Client: The target is the ATP synthase F1 complex delta/epsilon subunit N-terminal domain-containing protein from a Candidatus Kaiserbacteria bacterium.

Target sequence: MRCVISSPTNTDTYATLRSVILPTVRGTEQVLSGHAEYITRIDSGDVRLEAEDGTVEAVPVHNAICWVSAGEVRIIL

Starting antibody Fv, numbered sequentially along each chain: VH: EVQLVQSGAEVKKPGSSVKVSCKASGYGSDLALLHWVRQAPGQSLEWIGYIDPDEGEADYNQKFKNRATLTVDNPTNTAYMELSSLRSEDTAFYYCVNRNVVKYYWGQGTLVTVSS VL: DIQLTQSPSTLSASVGDRVTITCRASESINYYNAYRLTWFQQKPGKAPKLLMYAISKLASGVPSRFSGSGSGTEFTLTISSLQPDDFATYYCQQRWNDKWSFGQGTKVEVK

Computed backbone of the complex, before any changes:
């Protein structure tokens, strides 16, 4: 699974992810491979990226739109 | 765990080209961007570029844009870095590198020696 | 592209010394890109080892004598009390649009 974090000036790509945990406005949501398509919003919080080797990184985001589709999470800042 | 295995050392003449291979294993259905970095003996690290193996799309350090070509052969999970118009200052270890979150997976390195 | 310049290029120090290495970026690094500022440690004949990420976060197994700080265009790596294992070359790295740049390195050597 991939996660792409984009702003008007920058893009960062994460691949070989086991899960992405989103601090959405509706609450904390976990995205796994094969997750259904949806769109949500993050006011503020850490996106947690878990690699297949168990490594976890927390990426702070603010005022973002998240799109989950076809095994990819796009986070637009 | 990602494993990156590179082709063996090469000795080249000035003006020729070199093509280094990097075979990736340990991925599921998706692949990370594959970066290429070089280091001349006793010198600093130098980023060459990356390729997205899913789309075959590459981007380069401007220093190498006219001489470096990054490609991928998806059926064999093998990436290639070709450097043309070789000069003596191109003598270096060439690494393929995957970054997965905060972990960096380095190939074993390929020594390319350019001598007349 | 963002250029990174390290200073000093070489630093002579003794065990127990406080060591500070500076990495200067050619452009201001905005808040959302700050976590992409990374430090590597490299010893001769070895691949670079991740030392710090996100300016100030220690990689797994890195001793607490290492610390990082900075914002905007200037970032520092500090070793509070230099140990024999710390004689190495240190590189800063920046990621921008998935493009990488490295500082030219700072060699920390025995005085």

Consultant: All structures and binding changes here are computed, not measured in the lab.

Client: Is the heavy-chain D52N mutant a stronger binder than the starting design, or a weaker one?

Consultant: Weaker, by prediction. D52 in CDR-H2 forms a salt bridge with target R2, whereas the similarly sized but neutral asparagine only grazes it. The charge seems to matter.

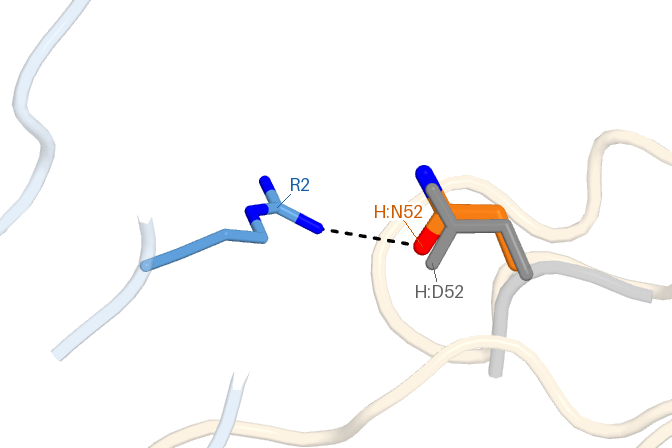
Heavy-chain D52N beside target R2, with the old side chain gray, the new one orange and target residues blue. Here and below, any dashes link polar atoms that lie close in one sampled model; the description keeps to bonds found in a majority of the models.

Client: Could heavy-chain P53S/Y105I boost binding?

Consultant: Yes, a gain is predicted, and this mutant becomes the parent. P53 only brushes target R2 and Y105 hydrogen-bonds to target D53, while neither new residue keeps a steady contact. Heavy-chain D30 gains a hydrogen bond to target T16 but leaves M1. The contacts don't explain the gain, and neither replacement can be credited alone.

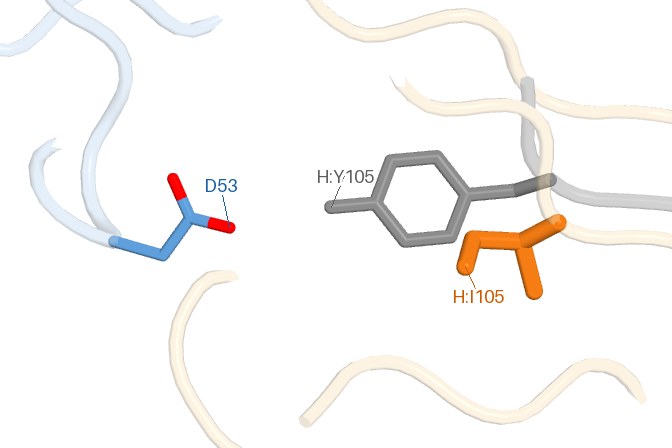
Heavy-chain Y105I, shown with target D53.

Client: Would the antibody bind better or worse after light-chain N97M/D98W?

Consultant: Far worse, in the prediction. In the parent, these CDR-L3 residues hydrogen-bond along target N10, T11 and T13, largely to the backbone. The mutant has no reliable pose; bulky, hydrophobic side chains may not suit this polar strand.

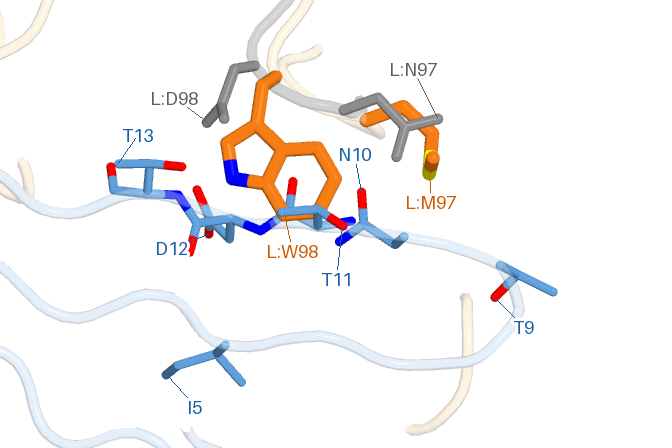
Light-chain N97M/D98W laid onto the parent's pose, with target I5 and T9 through T13.

Client: Is light-chain N97L stronger or weaker than the parent?

Consultant: Far weaker, as modelled. Leucine lies against target N10, T11 and D12, but asparagine's hydrogen bonds to N10 and T11 are gone. Nonpolar contact seems a poor substitute for them.

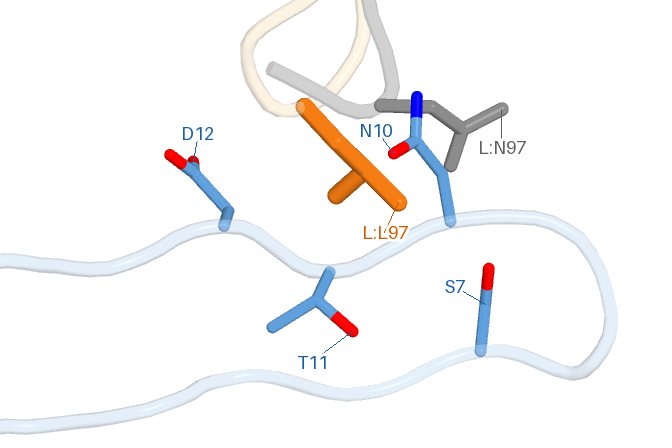
Light-chain N97L near target S7, N10, T11 and D12, with the parent laid onto the new pose.

Client: Could heavy-chain L33T strengthen binding?

Consultant: No, it is expected to reduce it. L33 in CDR-H1 rests against target T13, which the shorter threonine no longer steadily reaches. Light-chain D98 also loses its bond to the T13 backbone. New CDR-H3 contacts apparently don't compensate.

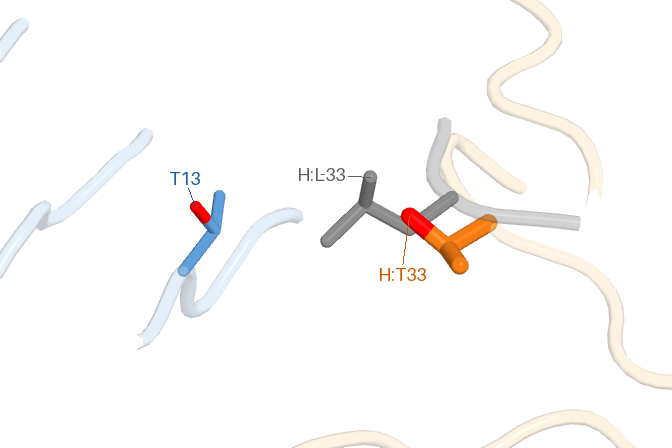
Heavy-chain L33T, shown with target T13.

Client: Better or worse after heavy-chain D52E?

Consultant: Worse, the prediction says. Glutamate keeps the salt bridge to target R2 and adds packing, so the contacts don't explain the drop. Taken with D52N, it suggests this position needs both aspartate's charge and its short reach.

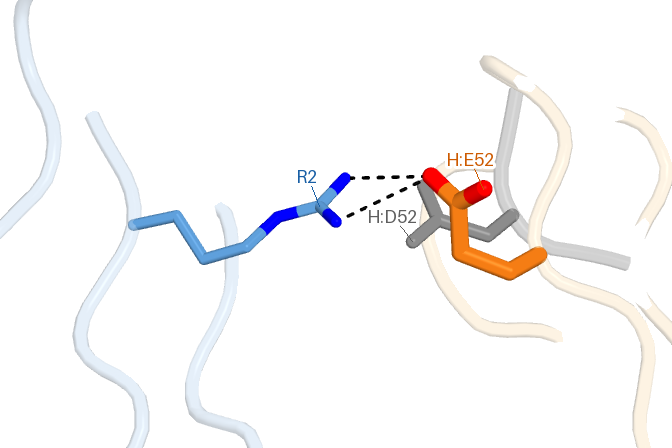
Heavy-chain D52E, shown with target R2.

Client: Does heavy-chain G28I make a stronger binder or a weaker one?

Consultant: A weaker one is predicted. G28 skims target T16, and isoleucine finds no steady partner. Heavy-chain D30 loses a hydrogen bond to T16, and heavy-chain D54 its salt bridge to target R2. Perhaps CDR-H1 needs glycine's flexibility here.

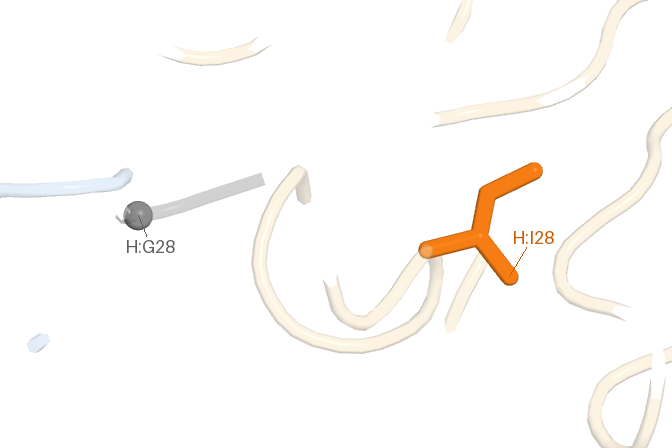
Heavy-chain G28I, with the parent laid onto the new pose and no target residue near enough to draw.

Client: Could heavy-chain K103D with light-chain R95G improve binding?

Consultant: No, predicted binding falls. The salt bridges from K103 to target D53 and from R95 to target D12 both disappear. Losing positive charge opposite these acids is a plausible cause, though the two effects can't be separated.

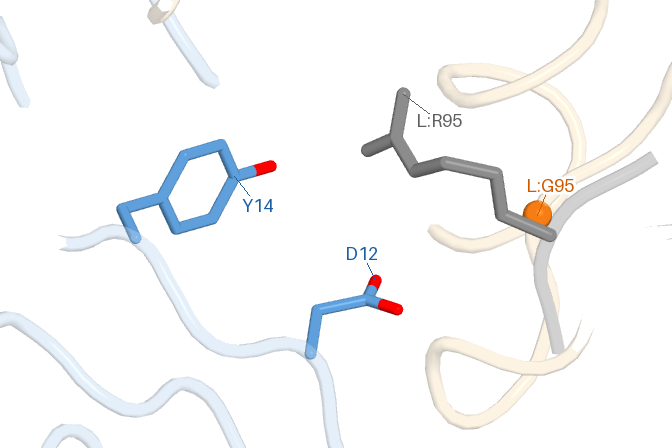
Light-chain R95G, shown with target D12 and Y14.

Client: Would it bind better or worse after heavy-chain D54E?

Consultant: Better, as computed, so this is the new parent. Glutamate keeps the salt bridge to target R2 and also packs against it. The extra length may suit this position, though the same replacement fares worse at heavy-chain 52.

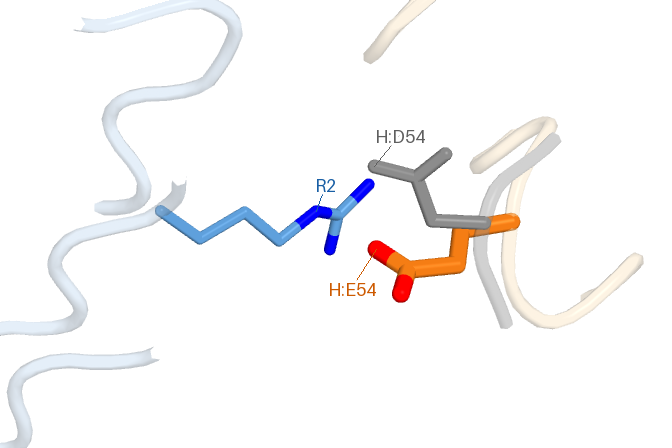
Heavy-chain D54E, shown with target R2.

Client: Is heavy-chain V101F with light-chain R36H stronger or weaker?

Consultant: Much weaker, by prediction. V101 in CDR-H3 sits against target A51 and E57, and phenylalanine extends that contact to Y14, L17, L49 and T55. Histidine, meanwhile, trades R36's salt bridge to target D12 for a hydrogen bond. Crowding or lost charge could be responsible; more contact alone isn't enough.

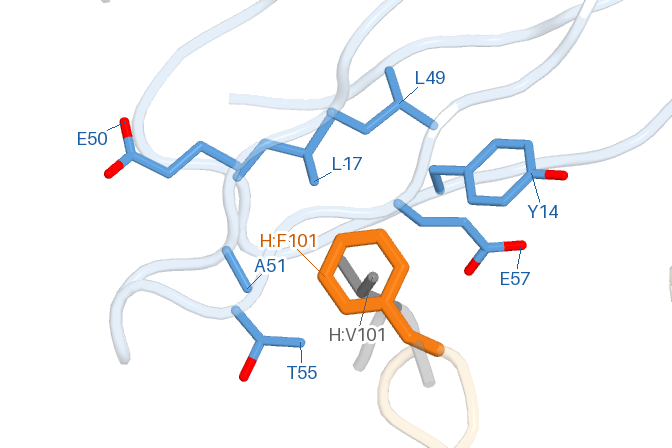
Heavy-chain V101F among target Y14, L17, L49, E50, A51, T55 and E57.

Client: Could heavy-chain V101K with light-chain D98G boost binding?

Consultant: No, a large drop is predicted, and no pose can be trusted. Lysine puts a charge where valine meets a partly hydrophobic patch, while glycine removes the side chain that D98 sets against target D12 and T13. Either could be costly.

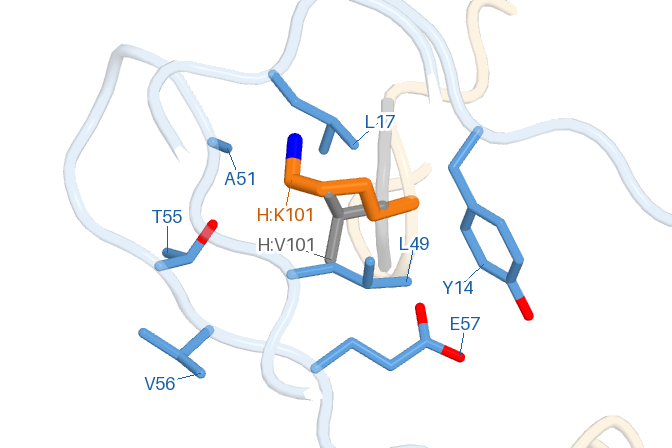
Heavy-chain V101K, shown with target Y14, L17, L49, A51, T55, V56 and E57.

Client: Better or worse after light-chain R95H?

Consultant: Worse, as modelled. In this parent, R95 forms salt bridges with target D12 and E57 and hydrogen-bonds to Y14. Histidine, shorter and mostly neutral, hardly reaches D12. Heavy-chain R99 picks up E57 but lets go of the target T13 backbone.

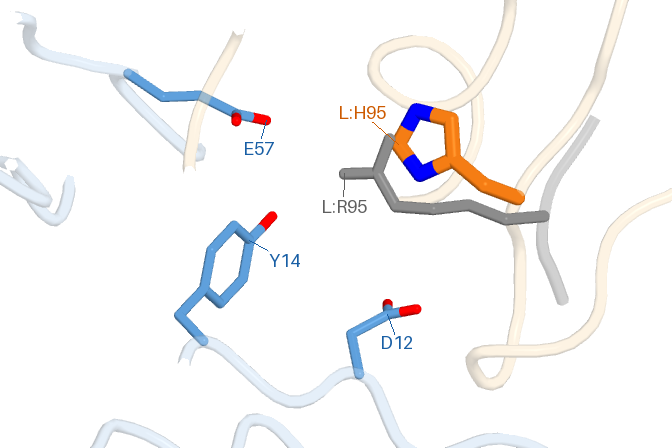
Light-chain R95H, shown with target D12, Y14 and E57.

Client: Is the heavy-chain A32G mutant stronger or weaker?

Consultant: Stronger, by prediction, and it becomes the parent. Neither residue makes much contact itself, but the backbones of heavy-chain G28 and S29 now hydrogen-bond to target E52, and heavy-chain D30 packs against target R2. Glycine may let CDR-H1 settle differently. The gain comes despite heavy-chain E54 losing R2 and D30 losing a bond to target T16.

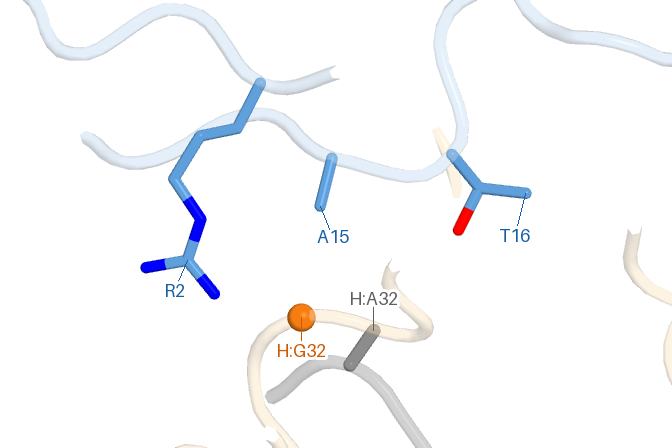
Heavy-chain A32G, shown with target R2, A15 and T16.

Client: Could light-chain Y31F boost binding?

Consultant: No, predicted binding stays about level, so the parent is kept. Phenylalanine in CDR-L1 retains tyrosine's contact with target N10 and adds I5 and L77, but light-chain W96 loses its bond to the target T9 backbone. These changes may cancel out.

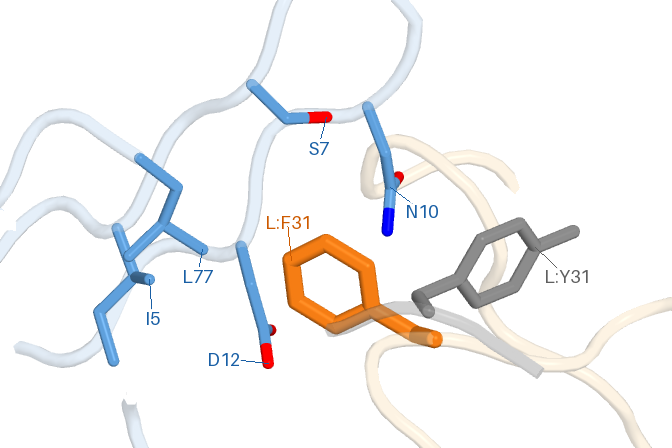
Light-chain Y31F among target I5, S7, N10, D12 and L77.

Client: Would it bind better or worse after heavy-chain V101S?

Consultant: Worse, the prediction suggests. Serine hydrogen-bonds to target E57 but gives up valine's packing against A51 and E57. A compact hydrophobic group seems more useful here.

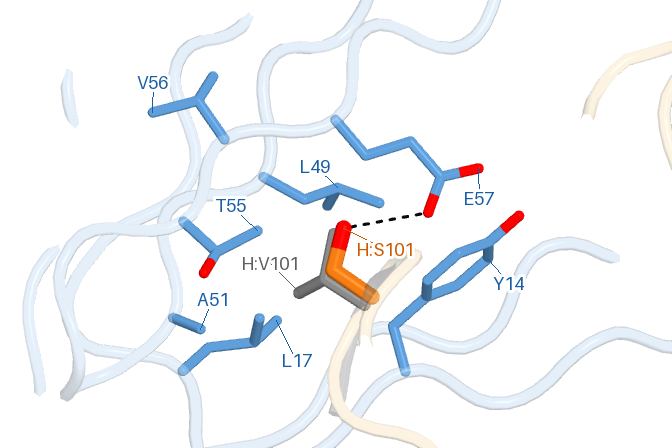
Heavy-chain V101S, shown with target Y14, L17, L49, A51, T55, V56 and E57.

Client: Is light-chain R95Y stronger or weaker than the parent?

Consultant: Far weaker, as computed. Tyrosine loses the salt bridge to target D12 and the hydrogen bond to Y14, and CDR-H1's bonds to target E52 vanish too. Every replacement tried here gives up the D12 salt bridge, which points to arginine's charge and reach.

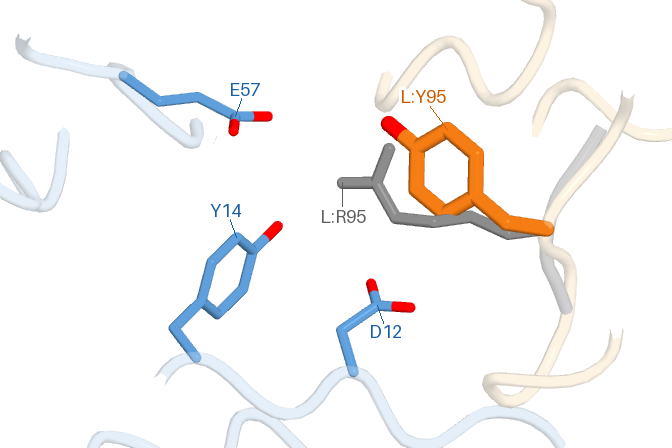
Light-chain R95Y, shown with target D12, Y14 and E57.

Client: Which design is best overall?

Consultant: The one carrying heavy-chain A32G/P53S/D54E/Y105I, with the light chain unchanged. It is predicted to bind far better than the start, with a confidently modelled interface.

Its sequence: VH: EVQLVQSGAEVKKPGSSVKVSCKASGYGSDLGLLHWVRQAPGQSLEWIGYIDSEEGEADYNQKFKNRATLTVDNPTNTAYMELSSLRSEDTAFYYCVNRNVVKYIWGQGTLVTVSS VL: DIQLTQSPSTLSASVGDRVTITCRASESINYYNAYRLTWFQQKPGKAPKLLMYAISKLASGVPSRFSGSGSGTEFTLTISSLQPDDFATYYCQQRWNDKWSFGQGTKVEVK

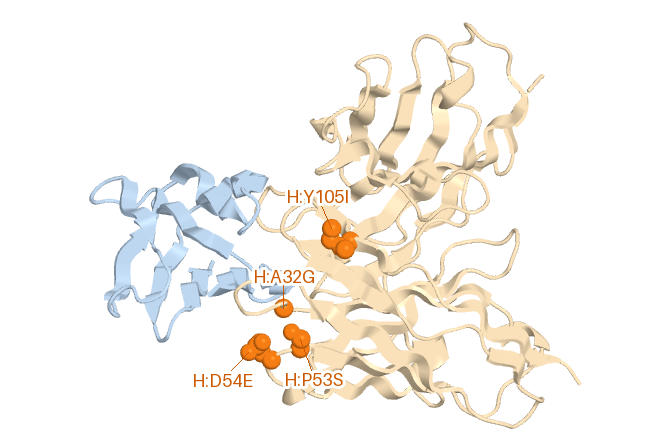
The final complex, with the target pale blue, the antibody pale orange and side chains that differ from the start as orange spheres.

Client: What does this target want from a binder?

Consultant: The predictions favor polar partners along target T9 to Y14: light-chain N97 and D98 for hydrogen bonds, and arginines at light-chain 95 and 36 facing D12. They also favor heavy-chain L33 against target T13, a compact hydrophobic heavy-chain V101 against target A51 and E57, and aspartate at heavy-chain 52 for target R2. Heavy-chain K103 pairs with target D53, but like light-chain R36 and D98, it is never changed alone, so its importance is less certain.

The predicted gains come from the heavy chain, including glycine at 32 and glutamate at 54, although E54's salt bridge is absent from the best design. The predictions argue against hydrophobic replacements at light-chain 97, bulk at heavy-chain 28, and losing the charges that face target D12 and R2 from light-chain 95 and heavy-chain 52.